Designing a minibinder for archaeal ribosomal protein uL13

The target is uL13, a protein of the large ribosomal subunit in Archaea. The site is a surface of helices and a neighboring loop, where hydrophobic side chains lie among arginines and lysines. All structures and binding effects described here are computed, and none is measured.

Target sequence: MKVYDASEMILGRLASHVAKDALLGEDVVVVNCDAAIISGTRRLLFVNQKRRREKRGYPLAGVRIHRSADRFVRRAVRGMLPWTKTRGRESFKRVMCHIGVPKEFEGKDMIKVQSAHMEKLPNSKYVTIAQLMKDLGGKE

Starting binder, 75 residues in three helices: GIDELERFLRFFARGSSEKGRIIIRIAFIEWFIEEIKIALEENKNDKEAYEVLEEMYEYREERLKRAKKKLKKAK

The two are predicted to dock like this:
């Protein structure tokens, strides 16, 4: 089992590592999902589309999206997996995501992916997943 | 079954034209390919990890090719 600390981690880079480990057969836990980072360019994919729908009067009815940070991160991992294959679907079952750090994982050694650290961003425009969820009308 | 990336994107693309939905899907696939390429470079000395990352990459590349083909037809 591997425990990833998502704080200050670029979402897409973190998600690729988590998906890789899950495909290798590891059970993977991701903590501090609310403190993961998304760059301004990637944020615009979500916020601009939501704004356009609201202007057109098209509500979120009929399709429910989970707007909590842990579910958002877990779905990003799912997007990395070969979902049409059984191996991808079985790997997803090995991934668990949490807001903050659950008590059972306090004091455990946690993995911080050096290549995913927000310092690797080419500019300083970013938001946390918590802030993105607020922007989309969800819970932290 | 339906690609789970496509389900994730349906919320954000709902109400767009068919062409608009495909463009958004391509943008998300290209984002994930970029992230997988970084992971491939980082794990080039770990054969088992590299093989898994190649599978992830090839899957996303095939989905990209299909999406681009659909975009040409959606004119």
């Amino acid at each position: 089992m591997k425990v990833y600390d998502a704080s200050e981690m670029i979402l897409g880079r973190l998600a690729s590592h988590v998906a890789k480990d899950a495909l290798l057969g590891e059970d993977v836990v991701v903590v501090n999902c609310d403190a993961a980072i998304i760059s301004g360019t990637r944020r615009l994919l979500f916020v601009n589309q939501k704004r356009r729908r609201e202007k057109r009067g098209y509500p979120l009815a009929g399709v429910r999206i989970h707007r909590s940070a842990d579910r958002f991160v877990r779905r990003a991992v799912r997007g990395m997996l070969p979902w049409t294959k059984t191996r991808g679907r079985e790997s997803f079952k090995r991934v668990m995501c949490h807001i903050g750090v659950p008590k059972e994982f306090e004091g455990k050694d946690m993995i911080k992916v050096q290549s995913a650290h927000m310092e690797k961003l080419p500019n300083s425009k970013y938001v946390t997943i918590a802030q993105l969820m607020k922007d989309l009308g969800g819970k932290e | 079954g339906i690609d789970e990336l496509e389900r994730f994107l349906r919320f954000f693309a709902r109400g767009s034209s068919e062409k608009g939905r495909i463009i958004i899907r391509i943008a998300f696939i290209e984002w994930f390919i970029e992230e997988i390429k970084i992971a491939l470079e980082e794990n080039k000395n770990d054969k088992e990890a590299y093989e898994v990352l190649e599978e992830m990459y090839e899957y996303r590349e095939e989905r990209l090719k299909r999406a681009k083909k659909k975009l040409k037809k959606a004119k």

Every mutation is in the binder, and each design is built on and compared with the best so far, called the working design.

1. What follows from mutating phenylalanine 28 to glutamine and tryptophan 31 to phenylalanine? On helix 2, Phe28 rests against target Leu45 and Phe46, and Trp31 against target Gly12, Arg42 and Phe46. The design is predicted to bind more weakly. The binder shifts, Gln28 finds no lasting partner and Phe31 only grazes target Gly12 and Met80. Lost aromatic surface may be responsible, though the two effects cannot be separated.

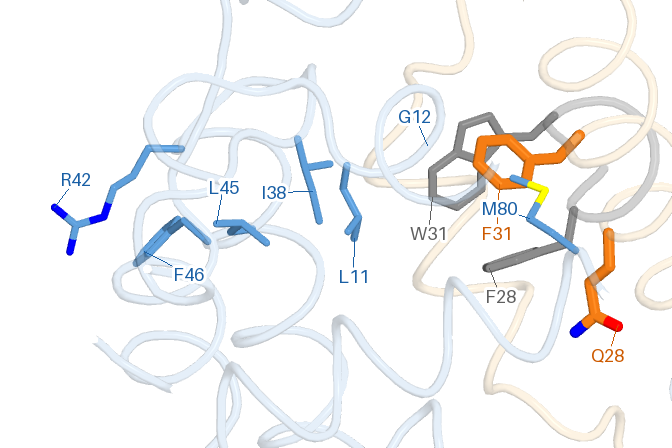
Phenylalanine 28 to glutamine and tryptophan 31 to phenylalanine near target Arg42, Leu45 and Phe46, with old side chains gray, new ones orange and target residues blue. Throughout, dashed lines are the polar contacts of just the one model drawn; the text counts only contacts that most of the models share.

2. How does helix 3 take leucine 53 to phenylalanine with methionine 56 to leucine? Leu53 touches target Lys20, while Met56 nestles among target Ser16, Ala19, Lys20, Leu23 and Met80. Predicted binding is weaker. In a shifted pose, Phe53 adds target Ser16 and His17, but Leu56 reaches only target Leu23 and Pro82, perhaps because its branched chain fits the pocket poorly.

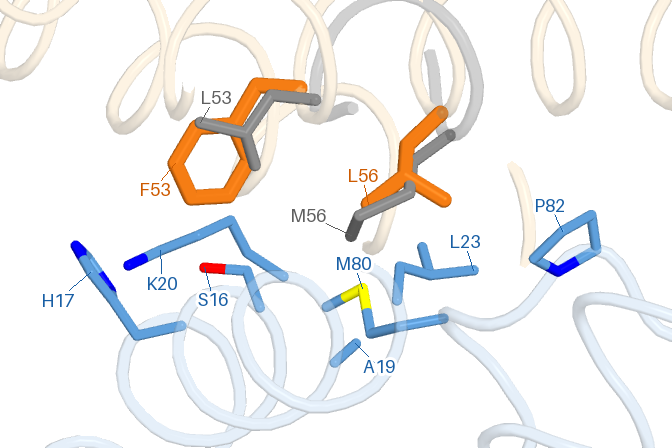
Leucine 53 to phenylalanine and methionine 56 to leucine near target Lys20, Leu23 and Met80.

3. What about methionine 56 to asparagine alone, in that same pocket between target Leu23 and Met80? This design is predicted to bind far more weakly, and it cannot be placed reliably on the target. A short, polar side chain probably leaves the largely hydrophobic pocket unfilled.

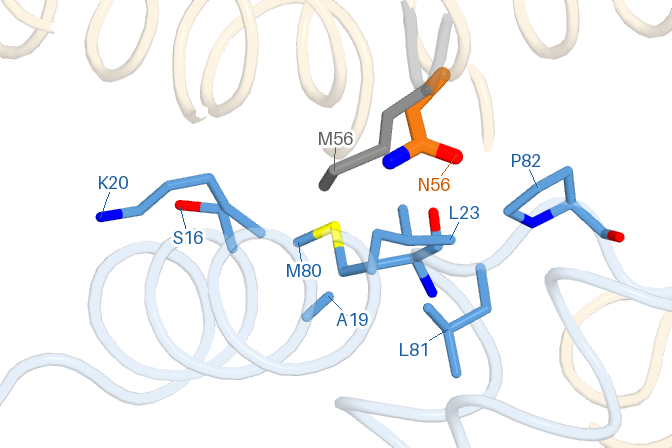
Methionine 56 to asparagine, laid onto the earlier pose, near target Ala19, Leu23 and Met80.

4. What comes of phenylalanine 32 to methionine with glutamate 42 to valine? On helix 2, Phe32 covers target Gly79 and Met80, and Glu42 hydrogen-bonds to target His17 and Ser115. Predicted binding hardly changes. Met32 keeps the same partners, suggesting that a ring is unnecessary there, and Val42 touches target Ser115 without the hydrogen bonds.

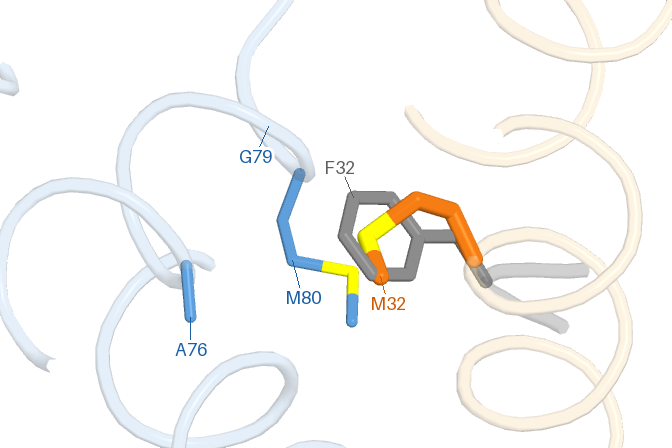
Phenylalanine 32 to methionine beside target Ala76, Gly79 and Met80.

5. How do arginine 14 to aspartate and methionine 56 to phenylalanine fare? Arg14, in a loop, contacts target Arg53 and bonds to it through the backbone; Met56 fills the pocket by target Leu23. Much weaker binding is predicted, with no dependable pose. A rigid ring may not fit where flexible methionine does, although the charge reversal could also contribute.

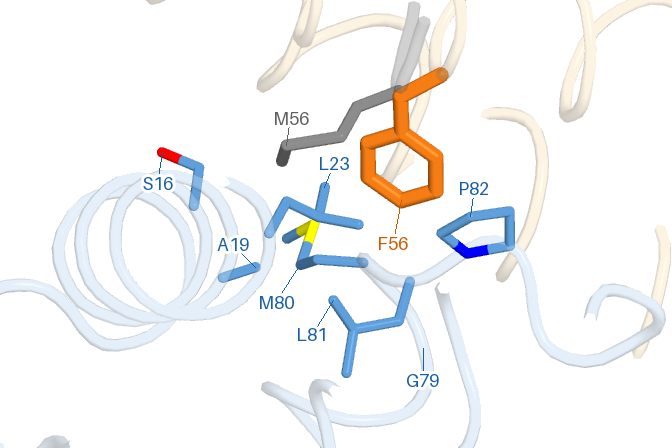
Methionine 56 to phenylalanine among target Ser16, Ala19, Leu23 and Met80.

6. What happens with phenylalanine 11 to isoleucine and tyrosine 59 to lysine? Phe11, on helix 1, touches target Leu60 and Ile65, while Tyr59, on helix 3, lies along target Leu81, Pro82 and Thr84. The pair is predicted to bind far more weakly, and its placement is uncertain. Either lost ring could matter, and lysine may be unwelcome near target Lys85.

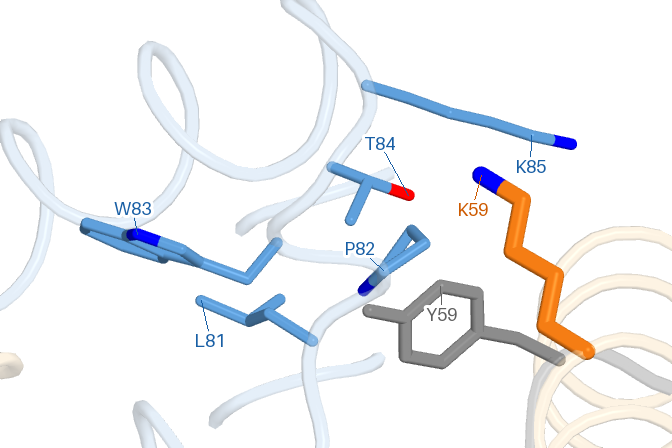
Tyrosine 59 to lysine, laid onto the earlier pose, beside target Pro82, Thr84 and Lys85.

7. What is the effect of phenylalanine 12 to aspartate with phenylalanine 28 to tyrosine? Phe12, on helix 1, meets target Phe46, Gln49 and Leu136, and Phe28 meets target Leu45 and Phe46. The design is expected to bind about as tightly as before. The pose shifts and Asp12 loses contact, but Tyr28 adds hydrogen bonds to target Gln49 and the Leu45 backbone, possibly offsetting that loss.

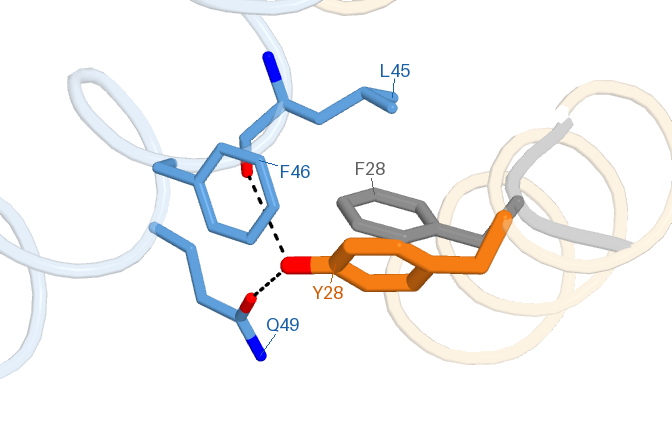
Phenylalanine 28 to tyrosine beside target Leu45, Phe46 and Gln49.

8. What does glutamate 42 to aspartate do, given that Glu42 hydrogen-bonds to target His17 and Ser115? The design is predicted to bind more tightly and becomes the working design. Asp42 keeps those bonds and now rests against target His17. The shorter side chain may hold the same polar contacts with less loss of flexibility.

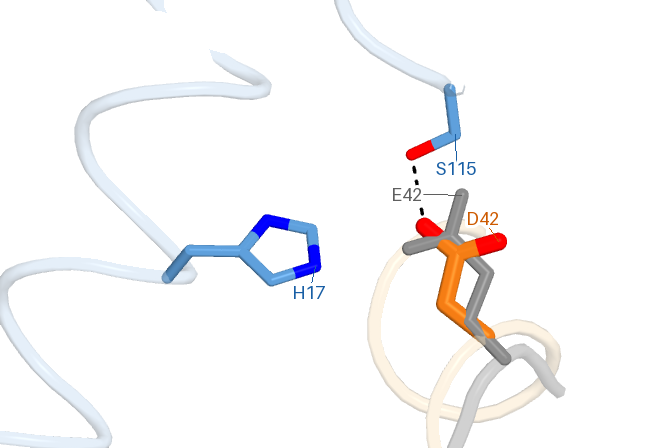
Glutamate 42 to aspartate beside target His17 and Ser115.

9. What does tryptophan 31 to phenylalanine do by itself? Trp31 now touches target Leu11, Ile38, Arg42 and Phe46. The prediction is much weaker binding. Phe31 makes no lasting contact, the binder moves, and its Phe8 and Phe11 lose target contacts. In this pose, the larger ring seems needed to span the gap.

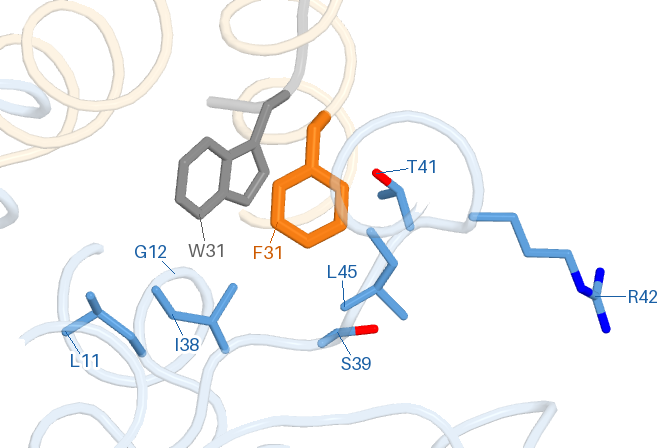
Tryptophan 31 to phenylalanine near target Leu11, Ile38 and Arg42.

10. And if tryptophan 31 to phenylalanine comes with glutamate 48 to arginine? Trp31 has the partners just named, and Glu48, on helix 3, touches target Leu24. This design too is predicted to bind far more weakly. The pose shifts, with Arg48 still on target Leu24 and Phe31 keeping only target Arg42. Judging by design 9, the smaller ring could account for the drop.

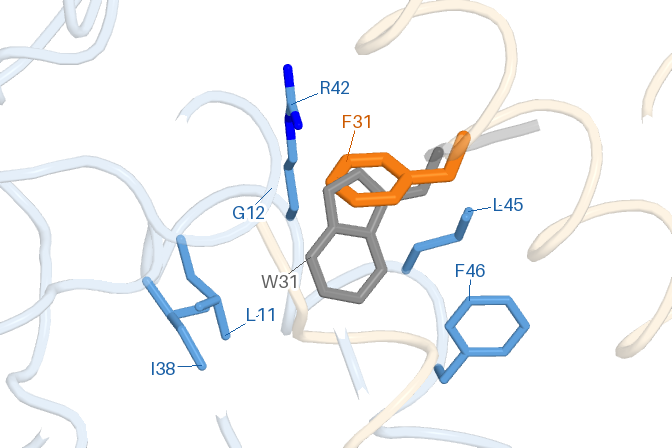
Tryptophan 31 to phenylalanine near target Leu11, Arg42 and Phe46.

11. What results from phenylalanine 32 to asparagine with arginine 60 to histidine? Phe32 covers target Ala76, Gly79 and Met80, and Arg60, on helix 3, hydrogen-bonds to the target's Gly79 backbone. Tighter binding is predicted, making this the working design. The binder repositions: Asn32 bonds to the backbone of target Gly79, His60 to that of Met80, and both touch the Met80 residue. Compact hydrogen-bond donors probably suit this exposed backbone, though neither mutation can be credited alone.

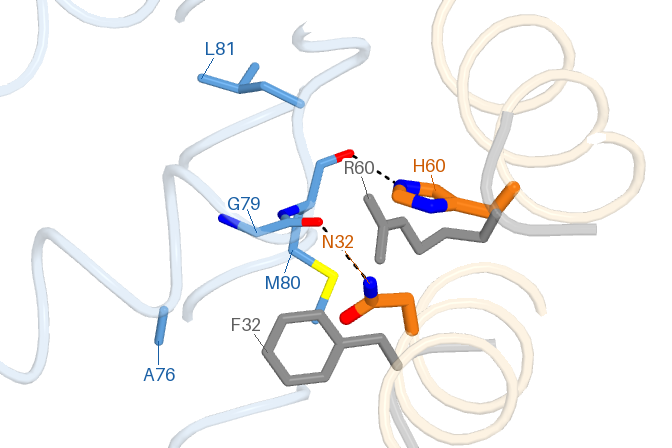
Phenylalanine 32 to asparagine and arginine 60 to histidine beside target Gly79 and Met80.

12. What does tyrosine 59 to phenylalanine change? Tyr59 lies on target Pro82 and Thr84 and hydrogen-bonds to target Trp83 and Thr84. Predicted binding stays about level. Phe59 gives up the bonds but lines the target loop from Leu81 to Thr84, suggesting that the ring matters more than the hydroxyl.

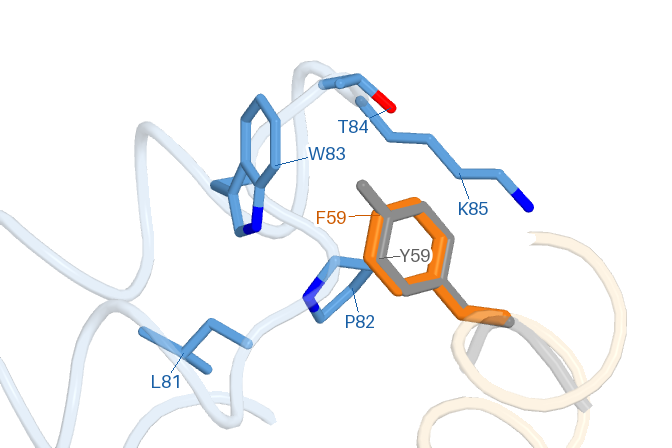
Tyrosine 59 to phenylalanine along target Leu81, Pro82, Trp83 and Thr84.

13. How does helix 1 respond to glutamate 4 to lysine with phenylalanine 8 to tyrosine? Glu4 hydrogen-bonds to target Gly12 and Ser39, and Phe8 touches target Leu11 and Phe72. Little difference in binding is predicted. Both new residues lose contact as the pose shifts, while binder Phe28 gains target Phe46. These helix 1 contacts appear replaceable.

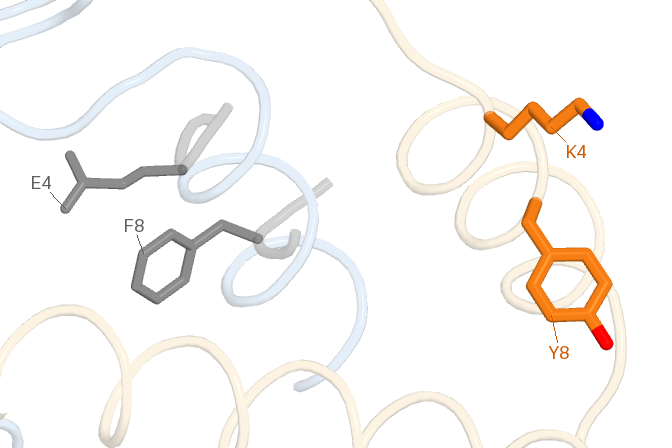
Glutamate 4 to lysine and phenylalanine 8 to tyrosine, with the old binder laid onto the new pose and no target residue close enough to draw.

14. What about isoleucine 24 to arginine with glutamate 35 to aspartate, both on helix 2? Ile24 has no lasting target contact, while Glu35 sits against target Gly12, Arg13 and Met80. The design is predicted to bind more tightly and takes over as the working design. In a shifted pose, Asp35 and binder Glu34 each form a salt bridge with target Arg42, and Arg24 reaches target Leu45 despite the like charge of nearby Arg52. The salt bridges plausibly help, but the mutations are not tested separately.

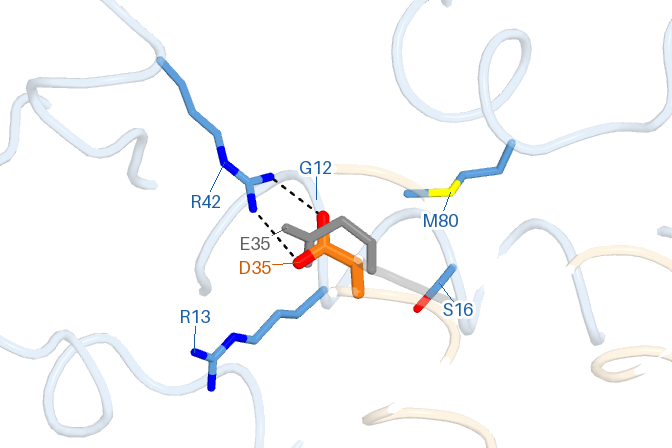
Glutamate 35 to aspartate near target Gly12, Arg13, Arg42 and Met80.

15. What follows from glycine 20 to lysine with phenylalanine 28 to glutamine? Gly20, on helix 2, has no regular target partner, and Phe28 rests on target Leu45 and Phe46. Predicted binding is essentially unchanged. Lys20 stays clear of the target and Gln28 only brushes the old partners, so this ring seems dispensable here.

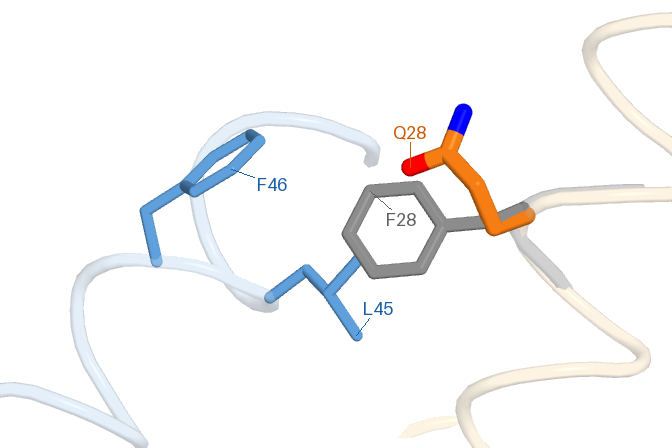
Phenylalanine 28 to glutamine beside target Leu45 and Phe46.

16. How does glycine 20 to lysine fare alongside tryptophan 31 to phenylalanine? Gly20 is out of contact, and Trp31 now lies against target Arg42 and Leu45. The design is predicted to bind about as well. Lys20 again engages nothing, while Phe31 keeps both partners. Unlike the earlier poses, this one apparently lets a smaller ring reach the target.

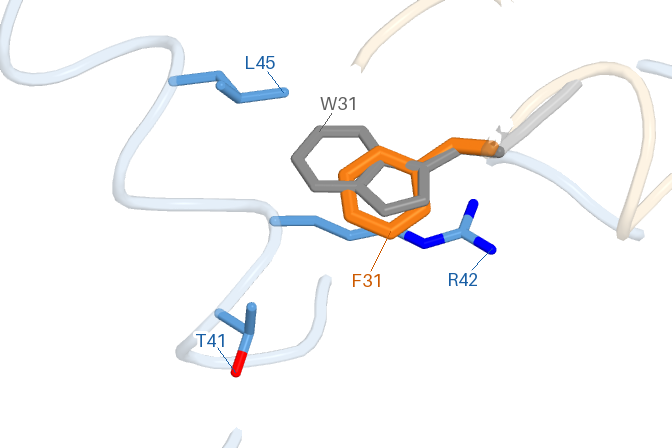
Tryptophan 31 to phenylalanine beside target Thr41, Arg42 and Leu45.

17. What comes of glutamate 6 to aspartate with isoleucine 36 to glutamate? Glu6, on helix 1, skims target Thr41 and Leu44, and Ile36, on helix 2, presses against target Met80. Binding is predicted to weaken. Asp6 loses contact, Glu36 only grazes target Ser16 and Met80, and the shifted pose pulls binder Trp31 off its partners. A charge replacing hydrophobic contact with target Met80 is the likelier cause.

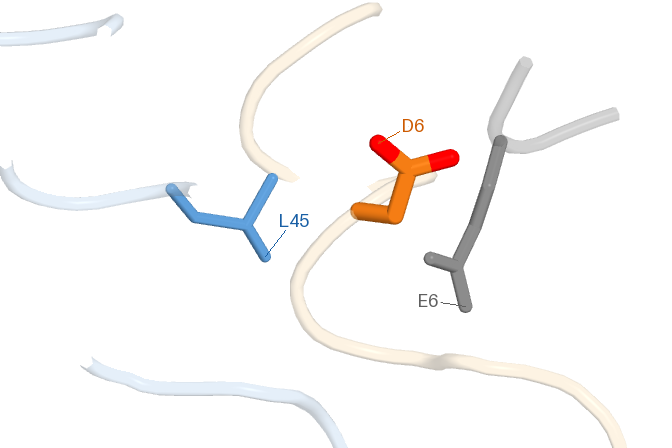
Glutamate 6 to aspartate, with the old binder laid onto the new pose, near target Leu45.

18. What happens with glutamate 6 to alanine and glutamate 55 to leucine? Glu6 skims target Thr41 and Leu44, while Glu55, on helix 3, forms salt bridges with target Lys85 and Arg87. No real change in binding is predicted. Ala6 just reaches target Leu44, and Leu55 target Arg87. The lost bridges may be worth little if water competes for them.

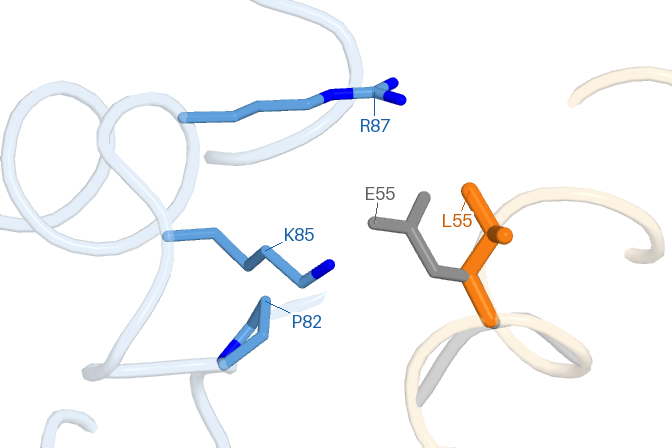
Glutamate 55 to leucine near target Pro82, Lys85 and Arg87.

19. What is the effect of glutamate 6 to asparagine with phenylalanine 28 to tryptophan? Glu6 lightly contacts target Thr41 and Leu44, and Phe28 covers target Leu45 and Phe46. Predicted binding holds roughly steady. Asn6 settles against target Thr41, and Trp28 keeps the same partners, so the extra ring area seems to add little.

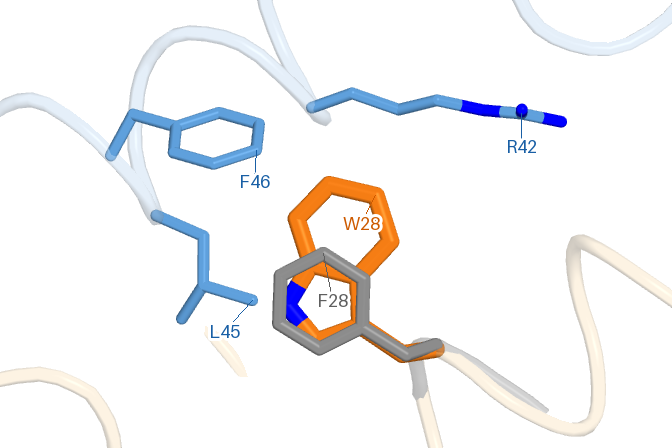
Phenylalanine 28 to tryptophan near target Arg42, Leu45 and Phe46.

Design 14 is the best overall, carrying Arg24, Asn32, Asp35, Asp42 and His60. It is predicted to bind far more tightly than the starting binder, with a confidently modelled interface.

Its sequence: GIDELERFLRFFARGSSEKGRIIRRIAFIEWNIEDIKIALEDNKNDKEAYEVLEEMYEYHEERLKRAKKKLKKAK

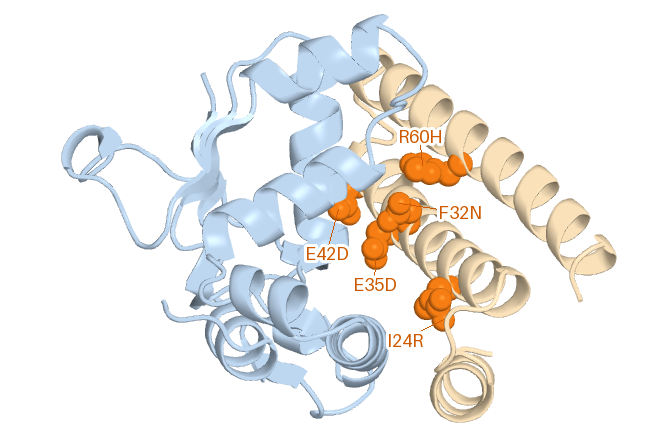
The final complex, with the target pale blue, the binder pale orange and side chains that differ from the start as orange spheres.

The predictions favor an interface carried by binder helices 2 and 3. They favor methionine at binder position 56, in the pocket by target Leu23 and Met80, a hydrophobic residue at 36 and an aromatic ring at 59 along the target's Pro82 loop. Tryptophan is the safer choice at 31, since phenylalanine serves only in the later pose. Among the binder's polar residues, they favor Asp42 facing target His17 and Ser115, the Asn32 and His60 pair on the target's Gly79 and Met80 backbone, and Asp35 near target Arg42, introduced together with Arg24. Binder positions 6, 20, 28 and 55 appear more forgiving.

The predictions argue most clearly against a short polar residue at binder position 56. Less certainly, because other mutations accompany them, they also disfavor leucine or phenylalanine at 56, glutamate at 36 and lysine at 59.